Design review of a nanobody against a NisI/SpaI family lipoprotein

The target was a NisI/SpaI family lantibiotic immunity lipoprotein from Bacillota.

Target sequence: MAFGTLKVLFDLKENADRNKSLNQTLPIVELNTANQDTIQIDKKIYTLTDETVEYSSLKQEIAQISKRIEEADGTIFSYGYIYSIKETSTEEKIAVNINNKYYVAVNTIE

Starting nanobody, numbered sequentially along the chain: EVQLVESGGGLVQAGGSLRLSCVASGIITDDDLMAWYRQPPGNERDWVATIFESWTHYADSVKGRFTVSRDNAKNTLYLQMNSLEPEDTATYYCWDRLHNIWGQGTLVTVSS

This is the structural model for those sequences.
Amino acid sequence: MAFGTLKVLFDLKENADRNKSLNQTLPIVELNTANQDTIQIDKKIYTLTDETVEYSSLKQEIAQISKRIEEADGTIFSYGYIYSIKETSTEEKIAVNINNKYYVAVNTIE
Amino acid sequence: EVQLVESGGGLVQAGGSLRLSCVASGIITDDDLMAWYRQPPGNERDWVATIFESWTHYADSVKGRFTVSRDNAKNTLYLQMNSLEPEDTATYYCWDRLHNIWGQGTLVTVSS
């Protein structure tokens, strides 16, 4: 078992402990992978990008992603929380935790 | 320095209404994710309602009866409780996720 696998196991345990506190509080939203990888939160639609941010750029958890998304090619994805980003309005961008990376998703309504 | 203070609790008859307030001082809570929790006597603390920006989300047991709202100008979170029932009896707490602070609680007693 490689070093990266052990870190993932620690991260999953830490997320489970935090989820015990936050799952009661946060709404669950769905990642729509049928076209352009989008997330709808309330009336806003965000499209995932390839841009990533560091955890230190995140402000707070605002939602959690359903983990029952069907894998398209057999690849397994681990989804976490959705975050607001420091110094940035959620009218513009949010961050989405996928496989321990934080991807920027942009509001597609101008 | 930094605190949340709940108020508005009290004794009310079943079917009645109360509005709880949670005033923050020492921090600005604009658009923070905030929540109301309640702890019935002898039981664990239960989630009641969440607000983030204009987004609201409620526990099934209070949906349609309780409304969470916020006045950023007053740095205050509200919980409007209607159609109260004896099982709503609890100490109600507000929570600010970003600062991870809780208020001291305000007791609501609903008599039959």

All structures and changes in binding described here were predicted, not measured.

The first candidate combined Asp32Asn in CDR1, Phe52Tyr in CDR2 and Asn100Asp in CDR3, and its affinity was estimated to be higher than the starting design's. Tyr52 kept the contact with target Ile62, left Thr90, reached Gln60 and hydrogen-bonded to Ser84. Positions 32 and 100 had no steady partner, while binder Asp31 gained a salt bridge to target Lys59. No replacement could be credited alone, and this candidate became the parent for further changes.

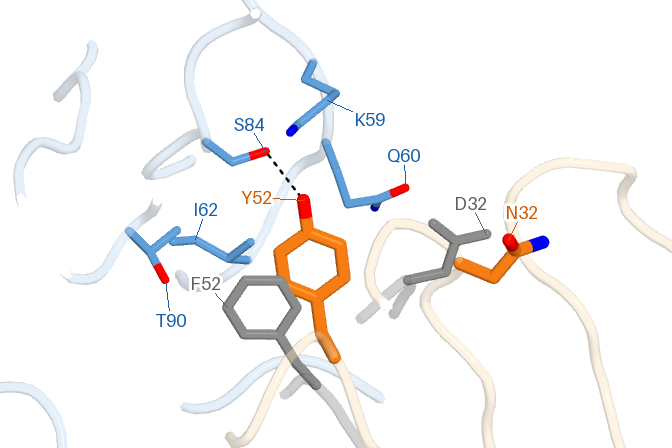
Phe52Tyr and Asp32Asn, with old side chains gray, new ones orange, and target Lys59, Gln60, Ile62, Ser84 and Thr90 blue. Dashes in these pictures mark polar contacts in a single prediction; a bond that most other predictions lack is treated as absent in the text.

Asp31Lys in CDR1 came next and was predicted to reduce binding. Asp31 had paired with target Lys59, and the candidate could not be placed reliably. Bringing like charges together was a plausible cause.

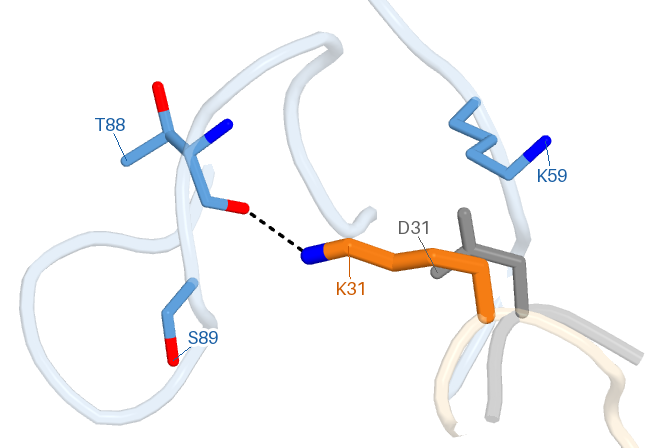
Asp31Lys with target Lys59, Thr88 and Ser89.

With Tyr52Arg and Ser54Lys in CDR2, the modelled grip was far looser than the parent's. Tyr52 had rested against target Gln60, Ile62 and Ser84, whereas Ser54 had only grazed Lys44 and Glu91. No dependable pose showed what replaced those contacts.

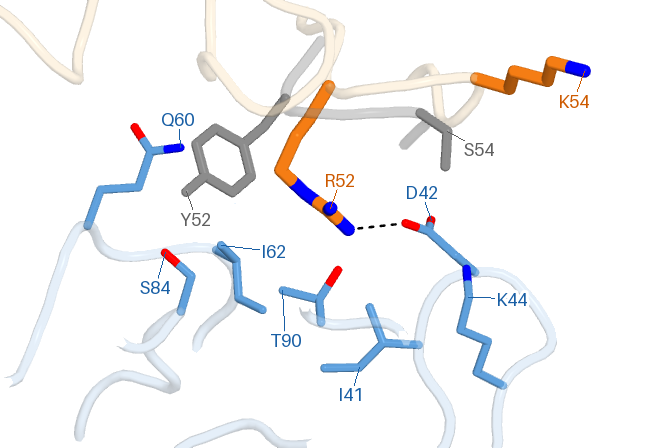
Tyr52Arg and Ser54Lys with target Lys44, Gln60, Ile62 and Ser84.

Following Ser54Lys alone, predicted affinity was roughly maintained. Lys54 found no lasting partner, and the parent was kept. This pointed to Arg52 as the likely cause of the previous loss, perhaps because a flexible, charged side chain suited target Ile62 less well than a ring.

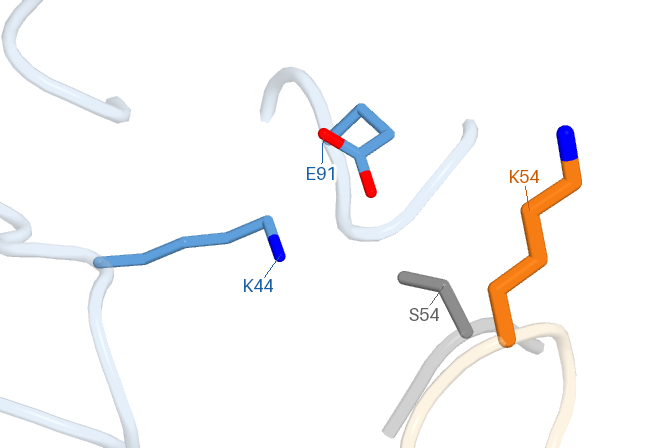
Ser54Lys with target Lys44 and Glu91.

The computed consequence of Leu33Trp in CDR1 was weakened binding. Leucine had lain against target Gln60, and the indole instead reached Leu26, Pro27 and Ile62. Meanwhile framework Tyr37 lost contacts with target Ser21 and Thr25, as did framework Trp47 with target Gln24. The extra bulk may have nudged the nanobody off that helix.

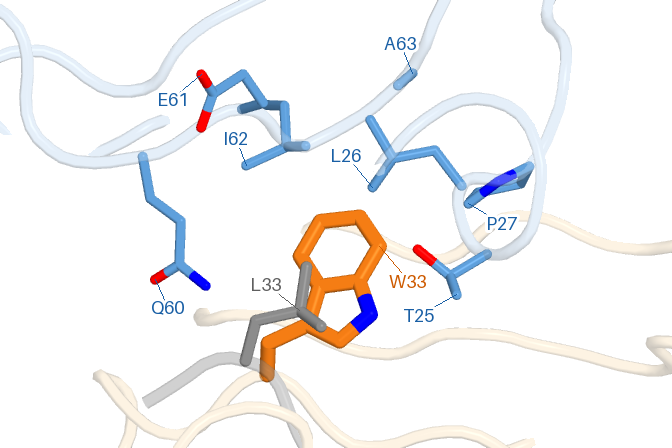
Leu33Trp with target Leu26, Pro27, Gln60 and Ile62.

For Ala35Pro, at the end of CDR1, predicted binding strength shrank. Proline pressed against target Thr25, which alanine had only brushed, but binder Tyr37 lost its packing there and binder His57 its hydrogen bond. New contacts, including a salt bridge from binder Glu44 to target Lys20, apparently did not compensate. Proline's rigid backbone may have disturbed its neighbours.

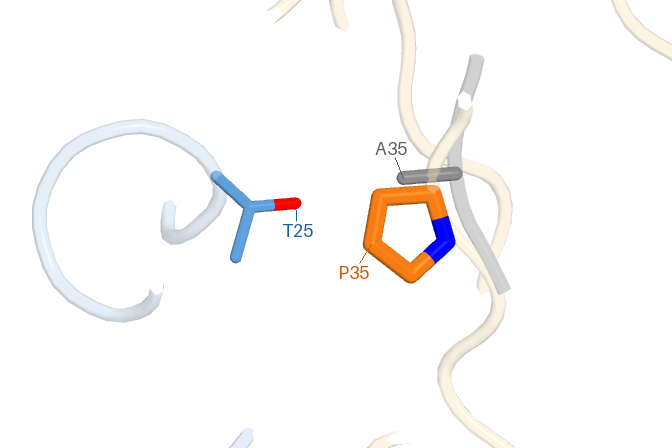
Ala35Pro with target Thr25.

The affinity of the candidate carrying Tyr52Ser, Ser54Tyr and Trp95Gln was estimated to be far below the parent's, and its placement was uncertain. It removed the ring facing target Gln60, Ile62 and Ser84, along with the CDR3 indole covering target Leu22 and Thr25. Smaller polar side chains probably could not replace that packing, though no single cause was isolated.

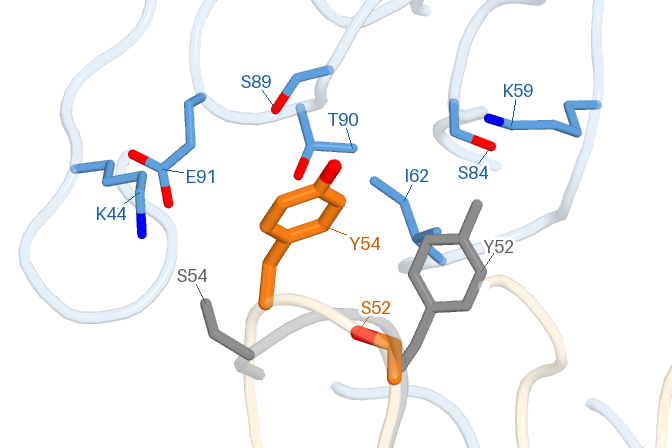
Ser54Tyr and Tyr52Ser laid onto the parent's pose, with target Lys44, Ile62, Ser84 and Glu91.

Next was Arg97Ser in CDR3, predicted to enhance binding. Arginine had touched target Leu22 and formed a salt bridge with Glu61. Serine hydrogen-bonded to target Gln60 and, through its backbone, to Arg18. Binder Leu33 also gained packing against target Leu26 and Ile62 and a backbone hydrogen bond to Gln60, suggesting that the smaller residue allowed a closer fit. This candidate became the parent.

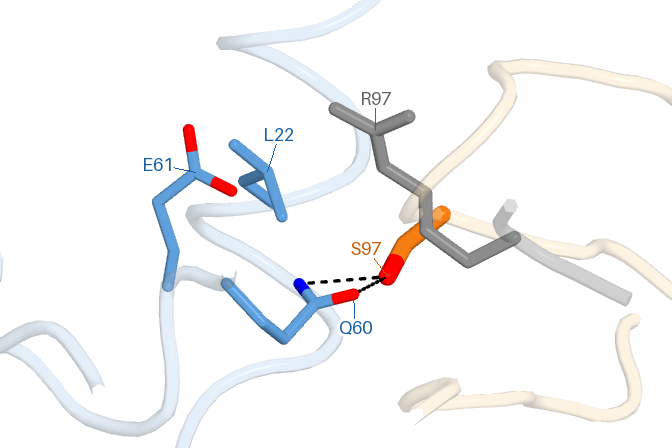
Arg97Ser with target Leu22, Gln60 and Glu61.

With Asp31Tyr and Leu33His, the expected grip was much looser, and no reliable pose emerged. The pair removed both the charge facing target Lys59 and the leucine seated among Leu26, Gln60 and Ile62. Polar histidine plausibly suited that largely nonpolar site poorly, but Tyr31 may have contributed.

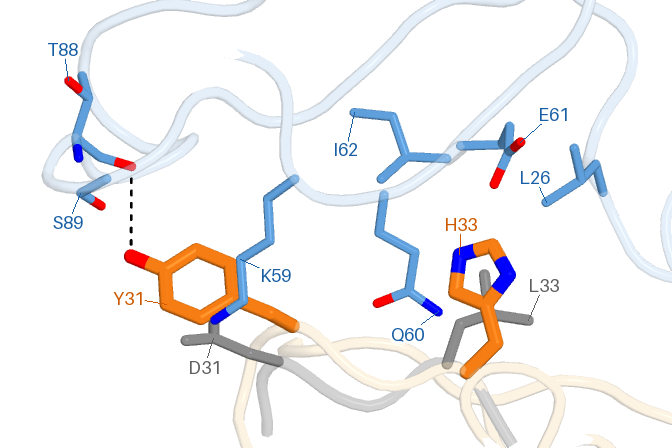
Leu33His and Asp31Tyr with target Leu26, Lys59, Gln60 and Ile62.

Following Asp31Gly and Tyr52Phe, predicted affinity increased. Gly31 gave up the salt bridge and only skimmed target Lys59 and Gln60. Phe52 kept the ring against target Gln60 and Ile62 and added Thr90. Better ring packing or a more flexible CDR1 could have been responsible; either way, the salt bridge appeared dispensable. Both replacements were carried forward.

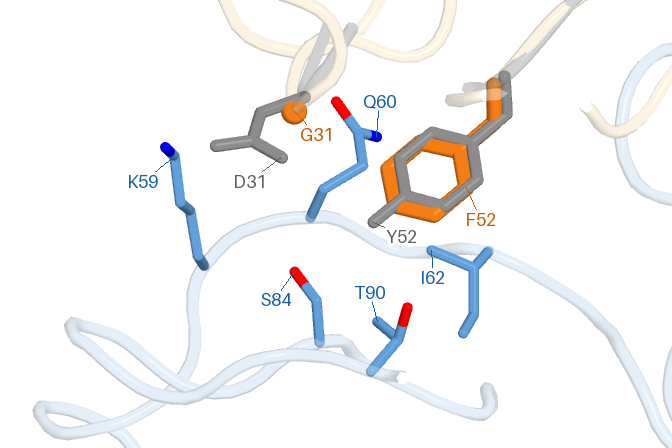
Tyr52Phe and Asp31Gly with target Lys59, Gln60, Ile62 and Thr90.

The modelled consequence of Asn32Ala, Leu33Phe and Asp100Gly was greatly weakened binding, with no trustworthy pose. In the parent, Asn32 had hardly met target Gln60, while Asp100 had come to lie against target Arg18. Phe33 may have crowded the leucine's site, as tryptophan seemed to, but losing the Asp100 contact could also have mattered.

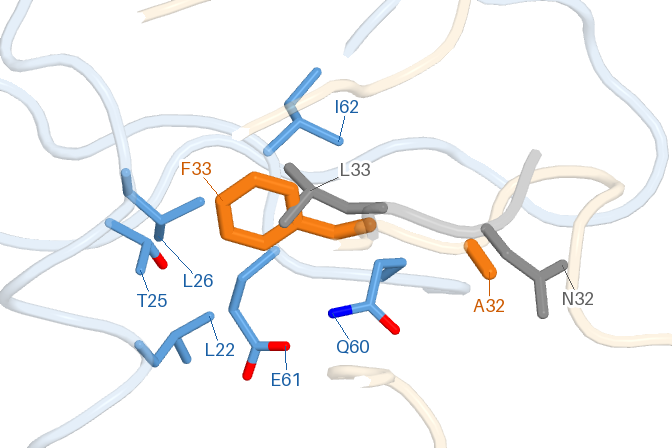
Leu33Phe and Asn32Ala with target Leu26, Gln60 and Ile62.

For Gly31Asp, Leu33Val and Phe52Trp together, computed binding strength fell sharply. Asp31 restored the salt bridge to target Lys59, but the shorter Val33 no longer reached target Leu26. Trp52 lost the ring's contact with target Gln60, and binder Ser97 lost its hydrogen bond there. The poorer fit seemingly outweighed the recovered charge pair.

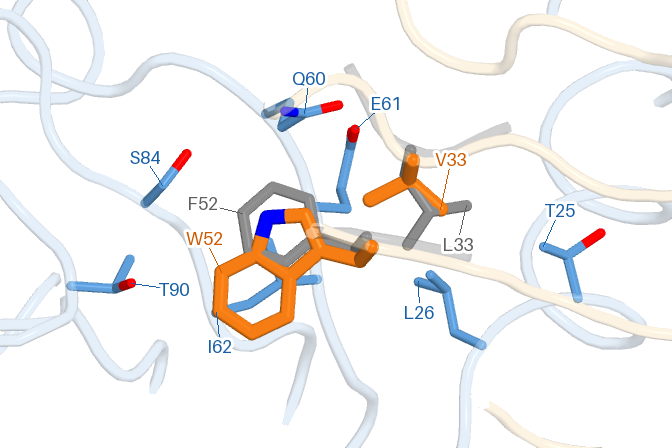
Leu33Val and Phe52Trp with target Leu26, Gln60, Ile62 and Thr90.

The affinity of the Leu33Arg and Phe52Trp candidate was estimated to be far lower than the parent's. Both original side chains had leaned on target Gln60 and Ile62. Adding charge and bulk beside that isoleucine was probably unfavourable, although the candidate could not be positioned well enough to tell.

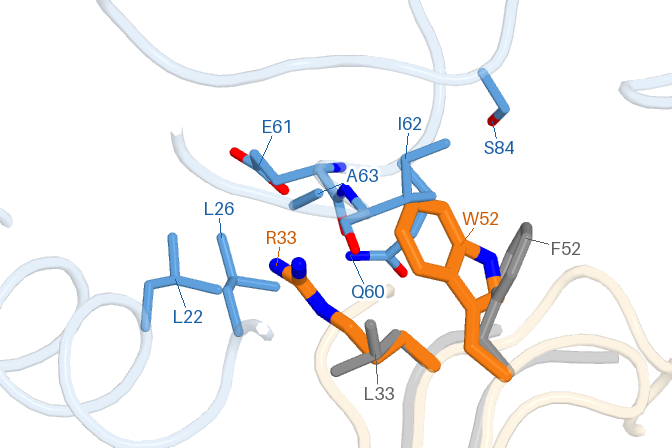
Leu33Arg and Phe52Trp laid onto the parent's pose, with target Leu26, Gln60, Ile62 and Ser84.

Gly31Asp, Phe52Tyr and Ser97Ala were tried together and predicted to reduce binding. Asp31 again paired with target Lys59, and Tyr52 hydrogen-bonded to target Ser84. Ala97 kept the backbone bond to target Arg18 but had no hydroxyl for Gln60, and binder Leu33 slipped off target Ile62. Because the candidate also undid an earlier improvement, the cost of losing the hydroxyl remained unclear.

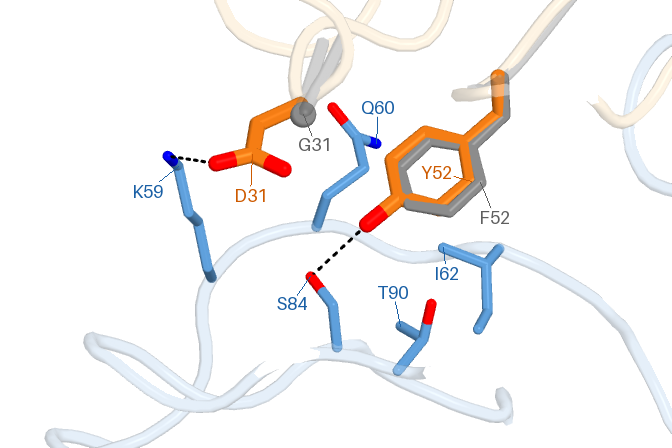
Phe52Tyr and Gly31Asp with target Lys59, Gln60, Ile62 and Ser84.

With Leu33Lys and Ser97Leu, the predicted grip was far looser, and the pose was unresolved. Lysine brought a charge to the position facing target Leu26 and Ile62, while leucine replaced serine's hydrogen bond to target Gln60 with nonpolar bulk. Either could have spoiled the fit.

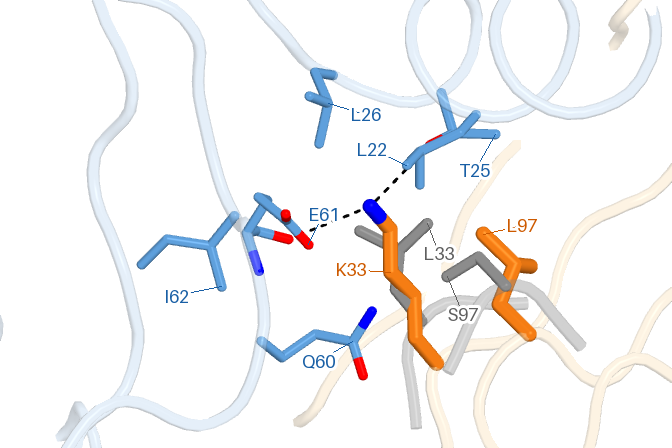
Leu33Lys and Ser97Leu with target Leu22, Leu26, Gln60 and Ile62.

Following Gly31Asp, Ser97Arg and Asp100Asn, computed affinity decreased greatly. Salt bridges to target Lys59 and Glu61 returned, yet binder positions 95, 97 and 100 all lost touch with target Arg18. Binder Leu33 also left target Leu26, and binder Phe52 left target Gln60. Close packing again seemed to matter more than charge pairing.

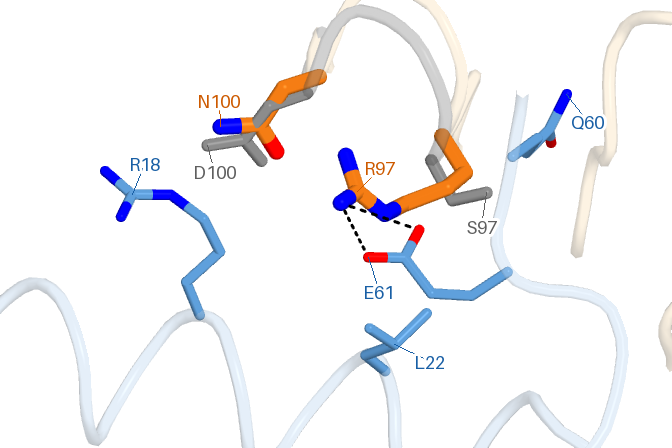
Ser97Arg and Asp100Asn with target Arg18, Leu22, Gln60 and Glu61.

For Gly31Arg with Phe52Leu, expected binding strength dropped steeply. Arg31 reached target Ser89, while Leu52 kept only target Ile62, giving up Gln60 and Thr90. Binder Glu53 gained hydrogen bonds but came near the like-charged target Glu91. Lost ring packing and repulsion may both have contributed.

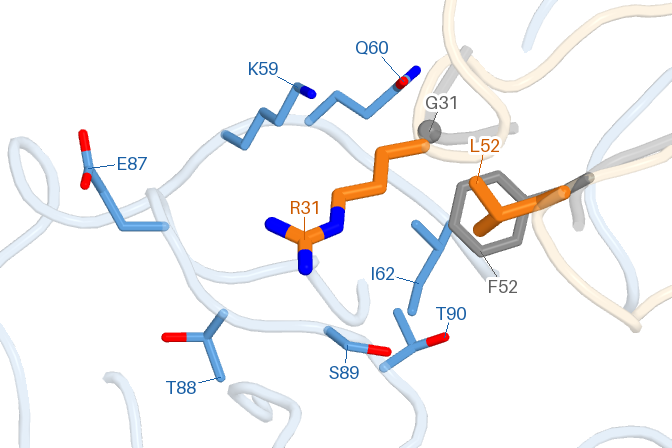
Phe52Leu and Gly31Arg with target Gln60, Ile62, Ser89 and Thr90.

The best design was the parent produced by Asp31Gly and Tyr52Phe. It differed from the start by Asp31Gly, Asp32Asn, Arg97Ser and Asn100Asp, with position 52 back at phenylalanine. It was predicted to bind far better than the starting nanobody, and its interface was modelled with confidence.

Final sequence: EVQLVESGGGLVQAGGSLRLSCVASGIITDGNLMAWYRQPPGNERDWVATIFESWTHYADSVKGRFTVSRDNAKNTLYLQMNSLEPEDTATYYCWDSLHDIWGQGTLVTVSS

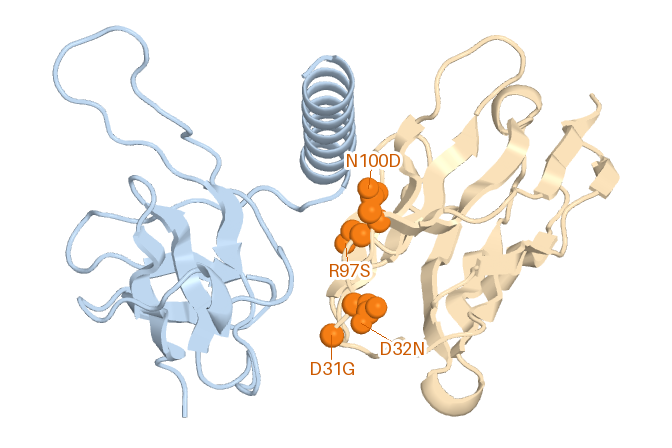
The final complex, with the target pale blue, the binder pale orange and side chains that differ from the start as orange spheres.

The predictions favoured close packing around target Gln60 and Ile62, supplied by binder Leu33 and Phe52. Every candidate that replaced Leu33 did worse, although only tryptophan was tried alone. Position 52 accepted phenylalanine or tyrosine, while candidates with tryptophan or a nonaromatic residue there fared badly, always alongside other replacements. The clearest single gain came from a small, polar serine at 97, linking target Arg18 and Gln60. Binder Tyr37, Trp47, Thr50 and Trp95 covered the target helix around Thr25, and binder Trp55 lay against target Ile41, Asp42 and Ile62, though none of these was varied alone. Glycine or aspartate suited position 31, and position 54 tolerated lysine. The predictions argued against positive charge at 31, extra bulk or charge at 33, proline at 35, and salt bridges to target Lys59 or Glu61 gained at the expense of packing.